# A nanobody against a WYL domain-containing protein

The nanobody covers a patch of strands and loops on a WYL domain-containing protein from unclassified Nitrososphaerota. This surface mixes hydrophobic side chains, glycines and polar residues.

Target: MNTSIIRNAIANKEVIEFTYQGYPRVAEPHVYGIKAGKRKILVYQIGGLTSSGKIPDWRLVNIDEISGLRVIKDQKFAGPREYHEANYKDWDTVIASAK

Starting nanobody: QVQLVESGGGLVQAGGSLRLSCAASGSTISDYHVGWYRQAPGKQRDFLAVILVDGDTTYADSVKGRFTISRDNAKNTAYLQMNSLKVEDTAVYYCAAVRPGSTSASYWGQGTQVTVSS

Predicted complex (target, then binder):
Amino acid sequence: MNTSIIRNAIANKEVIEFTYQGYPRVAEPHVYGIKAGKRKILVYQIGGLTSSGKIPDWRLVNIDEISGLRVIKDQKFAGPREYHEANYKDWDTVIASAK
Amino acid sequence: QVQLVESGGGLVQAGGSLRLSCAASGSTISDYHVGWYRQAPGKQRDFLAVILVDGDTTYADSVKGRFTISRDNAKNTAYLQMNSLKVEDTAVYYCAAVRPGSTSASYWGQGTQVTVSS
Repeated sequence: MNTSIIRNAIANKEVIEFTYQGYPRVAEPHVYGIKAGKRKILVYQIGGLTSSGKIPDWRLVNIDEISGLRVIKDQKFAGPREYHEANYKDWDTVIASAK
Repeated sequence: QVQLVESGGGLVQAGGSLRLSCAASGSTISDYHVGWYRQAPGKQRDFLAVILVDGDTTYADSVKGRFTISRDNAKNTAYLQMNSLKVEDTAVYYCAAVRPGSTSASYWGQGTQVTVSS
């Protein structure tokens, strides 16, 4: 997994698309780090499919399970969605976070 | 607006084969990622196979080697070829289409029943 794409998308506030557990997703990448001993990314999913969840909504994604990762051309997001500070807690290590 | 209609389901004996179709109307299916999913009573929806706009495919481990996803852009239709069917494959099967990009729209079909008898 090429983590530089994820770190750059977070820093530049770029929307990404990827497939996770067989569901194509379009999302804002907010936090990348280690959580519960695994490499994870916290995204706000704004499009695509999910098995049972609402869209838009927060998803905690195991980075080792994503495929087809791409930055969506000409699409950025405004910045962090700070009203959900619990989304940033209980990380072992935060490597990147949208500012 | 895209409409998706699944067909080809039915009753089949274990070991048999079925081919499901997902016919699209209202737009060109080649602009979409297309996936097949299933749901058995009392279970969550399971991923089976997806074909991306660029043609890349991914399969769930449980069906790899038995199921094949394909797309015929001239017929505006996606397919799921299911071989070596097992009783455990009994479910309602759904296709879904997702337009890539920021204005991505997603569409589900109504589903088709597949019943595998022992």

All structures and effects on binding here are a prediction model's estimates, presumably sensible but never measured. Numbering is sequential along each chain and follows no antibody scheme.

At the start, framework residues Tyr37, Phe47 and Trp108 together cover target Gln21, Gly22, Tyr23 and Leu49, while His33 of CDR1 rests on target Pro24. In CDR3, Ala96, Val98 and Ser106 gather around target Leu49. This design is the first running best, and each variant is made from the running best and compared with it.

## CDR3 and the target's Gly48–Leu49 loop

Variant 1 combines G101R and S106T in CDR3 and is predicted to weaken binding greatly. Originally, Gly101 grazes target Glu17, Ile72 and Gln75, and Ser106 hydrogen-bonds to the backbone of target Gly48. The variant cannot be placed reliably, so crowding by either larger side chain is only an inference.

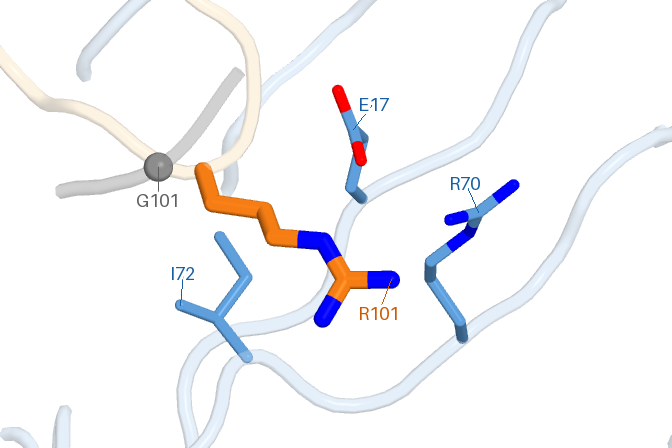
G101R near target Glu17, Arg70 and Ile72, with the old side chain gray, the new one orange and target residues blue. Each close-up shows one of several predicted models, with close polar atoms joined by dashes; only those that persist from model to model count as bonds in the text.

With V98M and S106L, variant 2 is expected to be a much weaker binder. Val98 and Ser106 both lie against target Gly48 and Leu49, and leucine lacks serine's hydrogen-bonding hydroxyl. No dependable complex emerges, perhaps because this loop leaves little room for longer side chains.

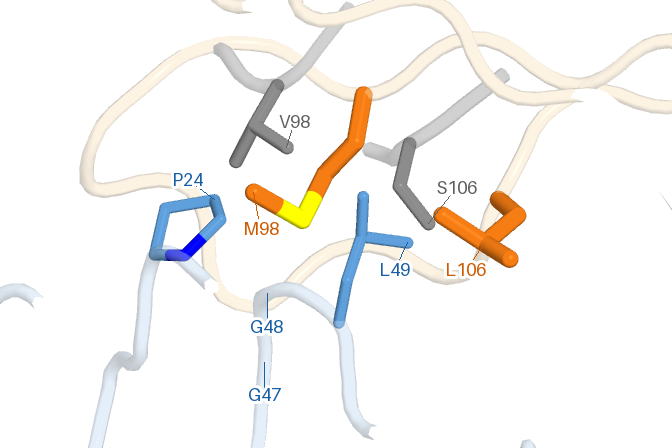
V98M and S106L beside target Pro24, Gly48 and Leu49.

Variant 3, S102E with S104T, is predicted to weaken binding. Ser102 only brushes target Ile72 and Gln75, and Ser104 has no lasting partner. The variant's placement is uncertain, and these sparse contacts do not explain the loss.

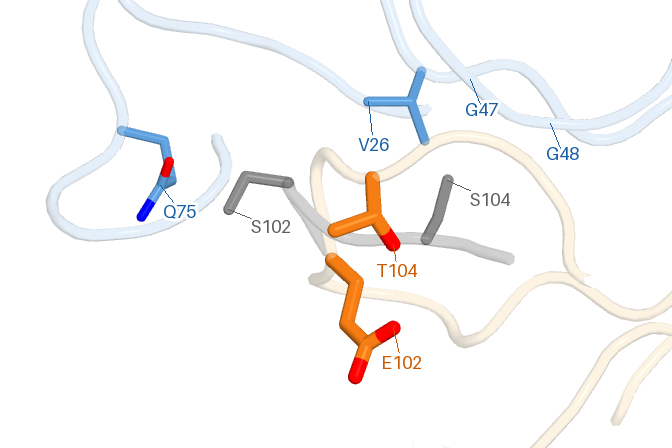
S102E and S104T with target Val26, Gly47, Gly48 and Gln75.

Variant 4 joins L52Y in CDR2 to P100I and S102R, and weaker binding is predicted. Tyr52 gains a hydrogen bond to target Thr19, which leucine only skims. Ile100 stays marginal at target Glu17, as does Arg102 at target Asp74 and Gln75. The whole nanobody shifts, so the new bond may come with a poorer overall fit.

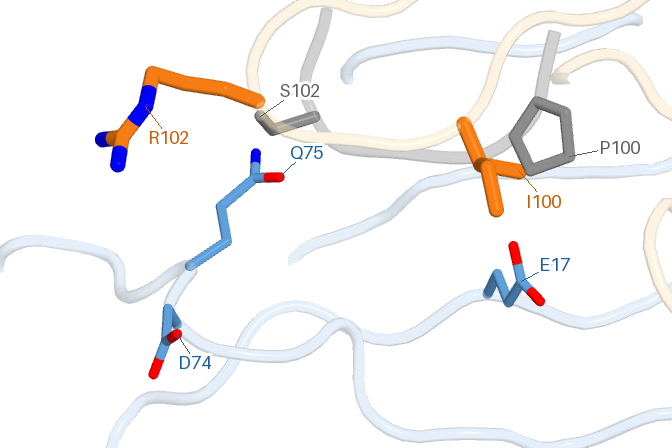
S102R and P100I near target Glu17, Asp74 and Gln75.

The replacements S102L and S106F in variant 5 are predicted to weaken binding sharply. Phenylalanine cannot reproduce the serine side chain's bond to target Gly48, and its ring may not fit there, although no trustworthy structure shows this.

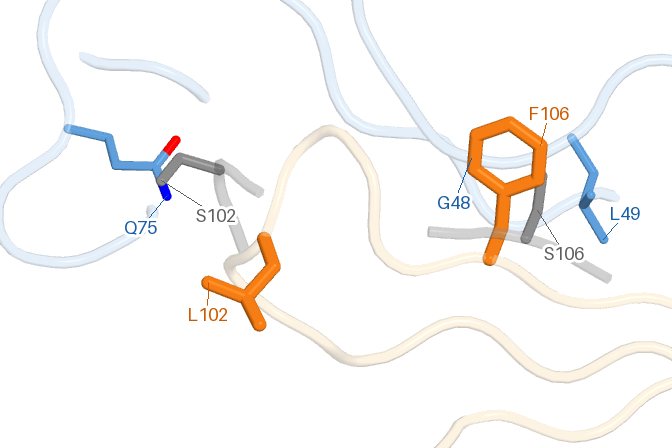
S106F and S102L with target Gly48, Leu49 and Gln75.

Variant 6 carries L52T, V98Q and S106Y and is expected to be a far weaker binder. Larger residues again replace the compact pair against target Gly48 and Leu49, and the new contacts are unresolved. These side chains have polar groups, whereas those of variant 2 are hydrophobic, which suggests size as the shared problem.

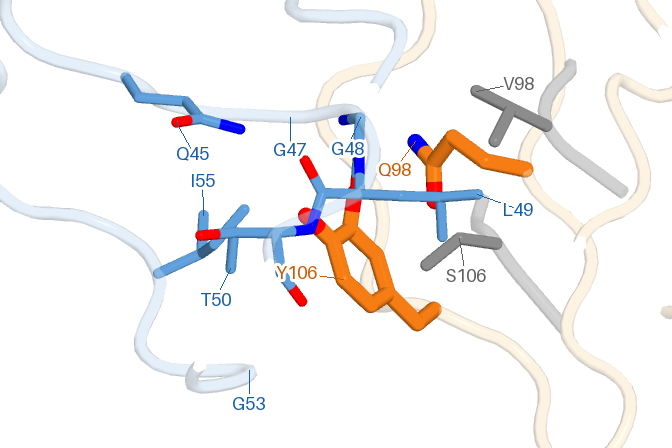
S106Y and V98Q among target Gly47, Gly48, Leu49, Thr50 and Ile55.

For variant 7, A96L with S102P, the prediction is much weaker binding. Ala96 already touches target Leu49, so leucine may overfill that space, while proline may restrict the shape of CDR3. Without a settled arrangement, neither idea can be checked.

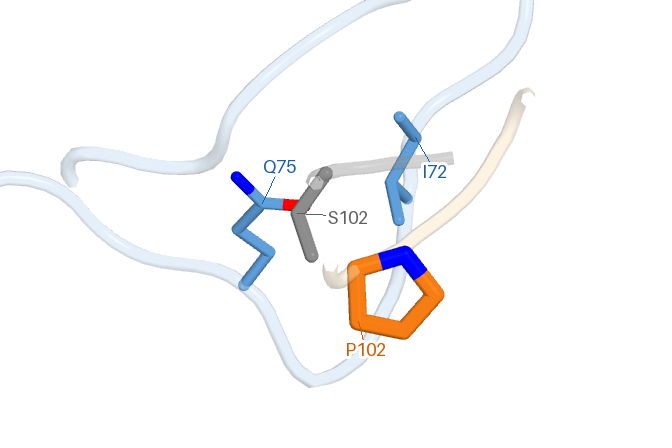
S102P near target Ile72 and Gln75.

## CDR2, CDR3 and the strands around target Glu17

Variant 8 introduces L52F and G101F, which are predicted to weaken binding greatly. Both original residues touch the target only lightly, Leu52 at target Thr19 and Gly101 around target Ile72. The rings yield no reliable complex, a reminder that light contact need not mean a cavity waiting to be filled.

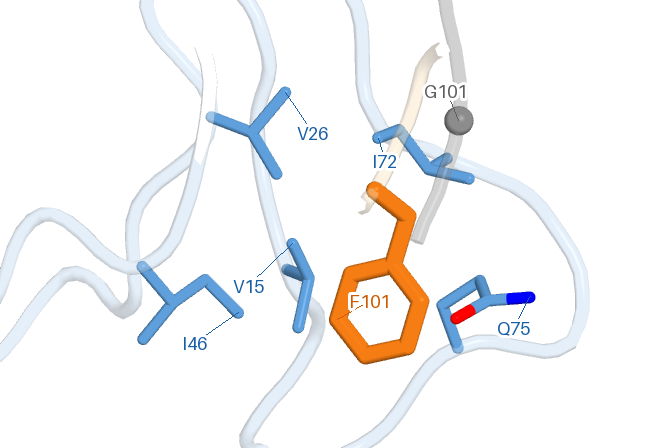
G101F with target Val15, Val26, Ile46, Ile72 and Gln75.

Variant 9 introduces G101N and S104K, which are predicted to strengthen binding. Asn101 makes a backbone hydrogen bond to target Glu17, which glycine only grazed, while Lys104, like the serine before it, finds no steady partner. The bond is a plausible cause, but either replacement could act through loop shape. Both enter the running best.

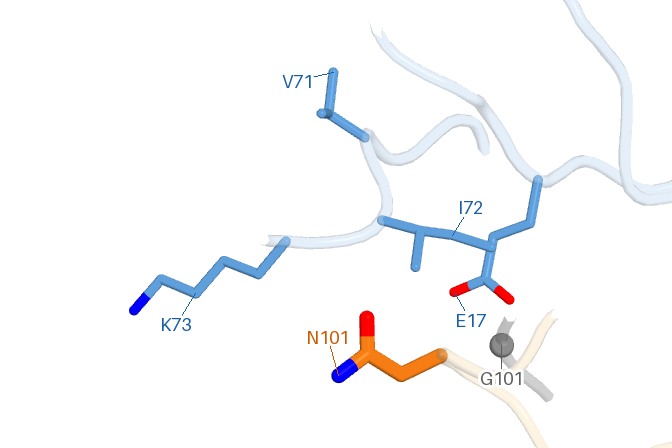
G101N beside target Glu17, Val71, Ile72 and Lys73.

A96Q, V98D and N101R make variant 10 a much weaker binder in the prediction. Ala96 and Val98 give target Leu49 nonpolar neighbours, and burying an amide and a charge there is probably costly. The structure is too uncertain to show whether position 101 keeps its bond.

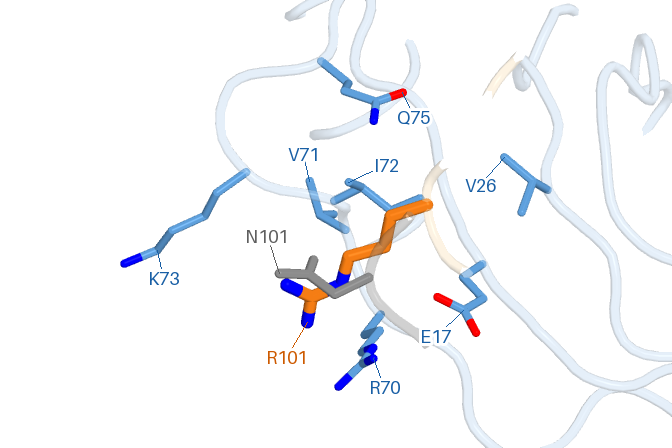
N101R near target Glu17, Val26, Arg70 and Ile72.

Variant 11, N101L with S106V, is predicted to weaken binding severely. It replaces residues that hydrogen-bond to target Glu17 and Gly48, respectively, and has no clear placement. Valine branches close to the backbone, like threonine in variant 1, and may crowd the target's loop.

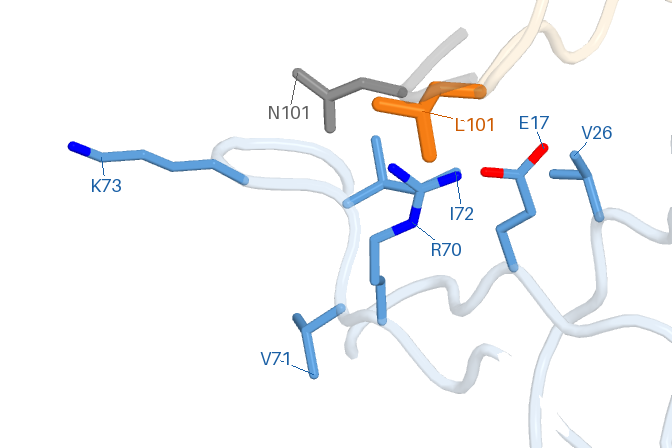
N101L near target Glu17, Val26, Arg70 and Ile72.

Pairing V50T in CDR2 with S102W, variant 12 is expected to be a far weaker binder. Val50 sits loosely by target Gly22 and Pro24, and Ser102 by target Glu17, Val26 and Ile72. Added polarity at 50 or bulk at 102 could be responsible, but the new contacts cannot be assigned.

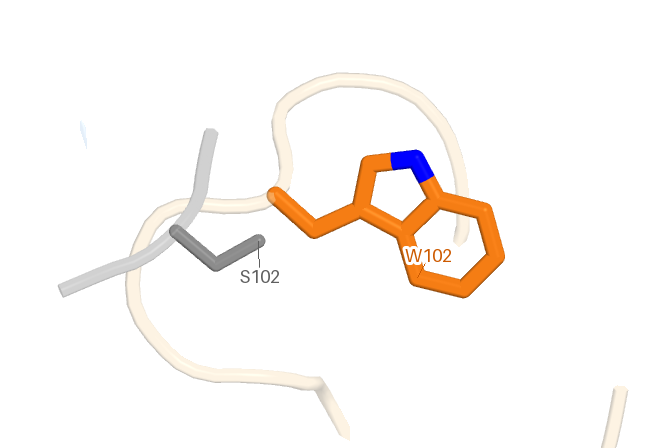
S102W, with no target residue near enough to draw.

In variant 13, V50R and A96I are predicted to weaken binding greatly. Arginine brings a long, charged chain to a position near target Pro24, and isoleucine adds bulk beside target Leu49. Either might disrupt the fit, though the variant's own placement remains doubtful.

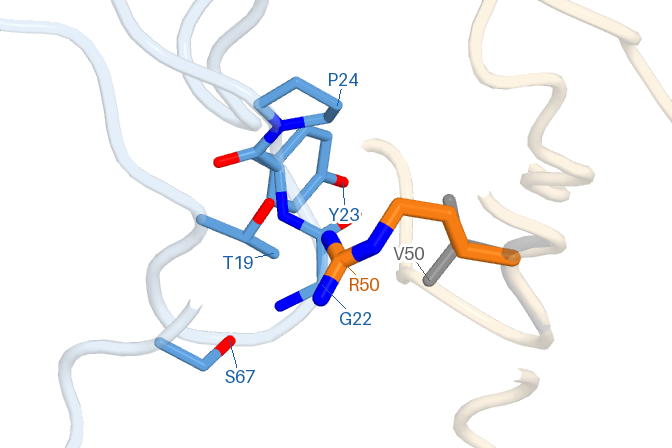
V50R, with the variant laid onto the earlier design's pose, near target Thr19, Gly22, Tyr23 and Pro24.

## Around target Pro24, Ile46 and Gly48

Variant 14 carries V98A, P100A and T103P and is expected to be a stronger binder. Ala98 lies against target Gly48 and Leu49, where valine met Pro24 and Leu49, and position 100 still only skims target Glu17. Pro103 keeps threonine's contact with target Ile46 but not those with Val26 and Gln75.

Elsewhere, His33 gains a hydrogen bond to target Glu17 and Val50 settles onto target Pro24, while Ser106 loses its packing against target Gly48. A trimmer, reshaped CDR3 may let the other loops approach. All three replacements are carried forward, with their separate contributions unknown.

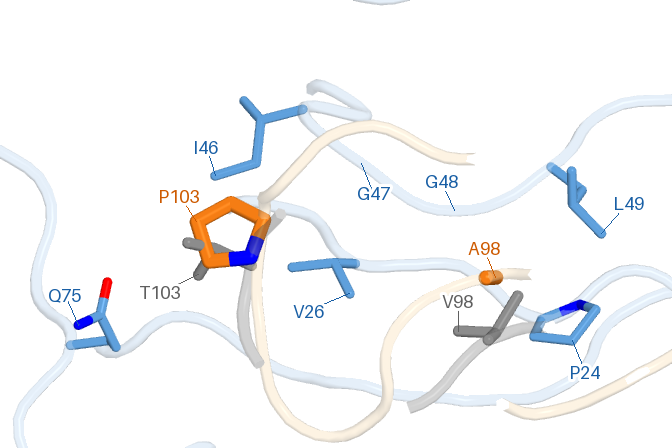
T103P and V98A with target Pro24, Val26, Ile46, Gly48 and Leu49.

Variant 15, R99L with S106G, is predicted to strengthen binding. Leu99 gives up arginine's faint contact with target Glu17. Gly106 bonds backbone to backbone with target Gly48, replacing serine's side-chain bond. Lys104 now pairs its backbone with those of target Ile46 and Gly48, and Asn101 gains a backbone bond to target Gln75, although Tyr37 and position 106 no longer rest on target Leu49.

Removing the side chain plausibly lets the main chains meet, but Leu99 may also contribute. Both replacements join the running best.

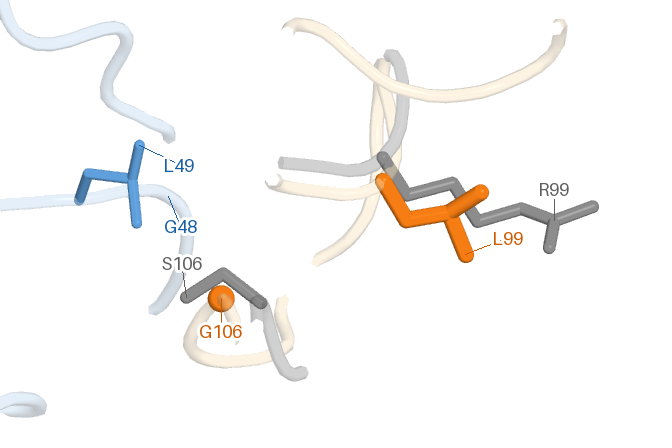
S106G and R99L with target Gly48 and Leu49.

With N101G and K104R, variant 16 leaves predicted binding about the same. Asn101 by now hydrogen-bonds to target Arg70 and leans on target Ile72. Glycine loses these contacts but makes backbone bonds to target Glu17 and Gln75, which may compensate. Arg104 keeps the main-chain bond with target Gly48 but not Ile46. The running best stays.

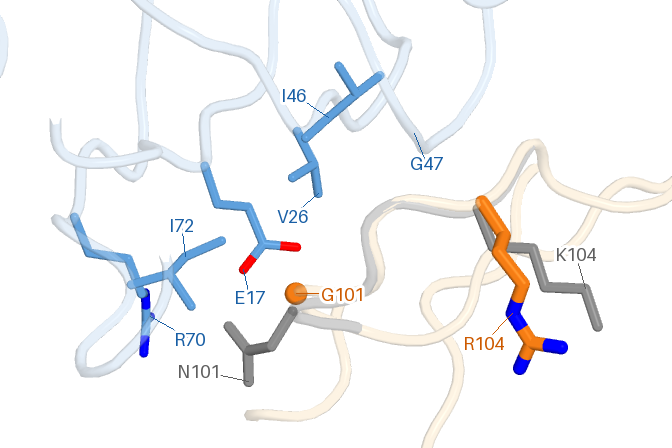
N101G and K104R near target Glu17, Ile46, Arg70 and Ile72.

Variant 17 combines V50N and P103A and is expected to be a weaker binder. Asn50 leaves target Pro24 and merely brushes target Thr19 and Gly22, while Ala103 still meets target Ile46. Lost hydrophobic contact is one likely cause, and lost proline rigidity another.

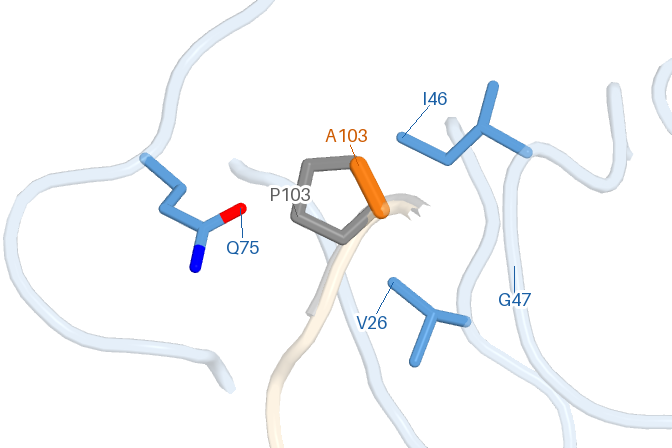
P103A beside target Val26, Ile46, Gly47 and Gln75.

For variant 18, N101G with K104G, binding is predicted to be essentially unchanged. Gly101 trades asparagine's contacts for a backbone bond to target Glu17, and Gly104 retains the pairing with target Ile46 and Gly48. The lysine side chain therefore seems dispensable. Neither replacement is kept.

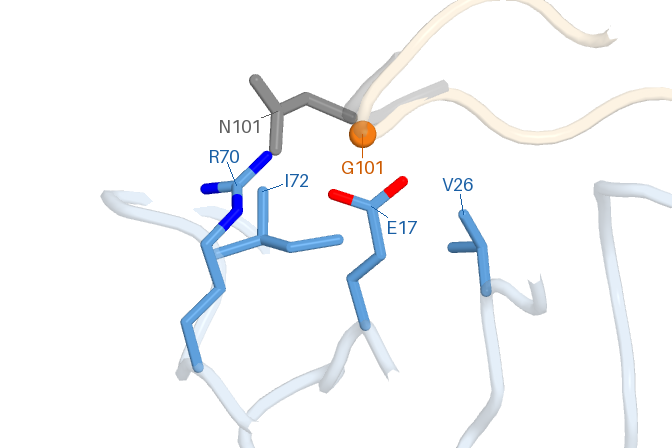
N101G near target Glu17, Val26, Arg70 and Ile72.

## The whole interface

The overall best is variant 15, which carries V98A, R99L, P100A, G101N, T103P, S104K and S106G. Its interface is modelled with confidence, and it is expected to be a much stronger binder than the starting design.

Final nanobody: QVQLVESGGGLVQAGGSLRLSCAASGSTISDYHVGWYRQAPGKQRDFLAVILVDGDTTYADSVKGRFTISRDNAKNTAYLQMNSLKVEDTAVYYCAAALANSPKAGYWGQGTQVTVSS

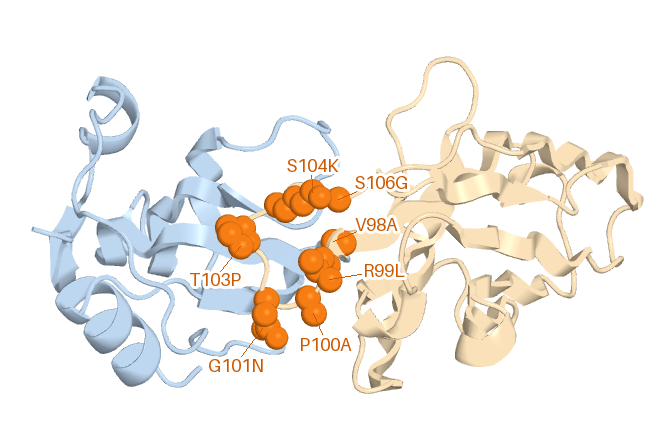
The final complex, with the target pale blue, the binder pale orange and side chains that differ from the start as orange spheres.

The predicted interface rests on aromatic residues that no variant tests. Tyr37, Phe47 and Trp108 cover the target from Gln21 to Tyr23, and His33 links target Glu17 and Pro24. Around them, the predictions favor compact nonpolar side chains: Val50 on target Pro24, Ala96 and Ala98 on target Leu49, and Pro103 on target Ile46. The unchanged Ala105 meets target Ile55.

They also favor a CDR3 whose backbone can pair with target Ile46 and Gly48, with glycine at binder position 106. Asparagine or glycine suits position 101, and lysine, arginine or glycine suits 104. Because replacements always come in groups, the cautions are inferences: avoid bulk at 96, 98, 101 and 106, and polar side chains at 50. Ser102 is best left alone, since every variant that replaces it is predicted to bind more weakly.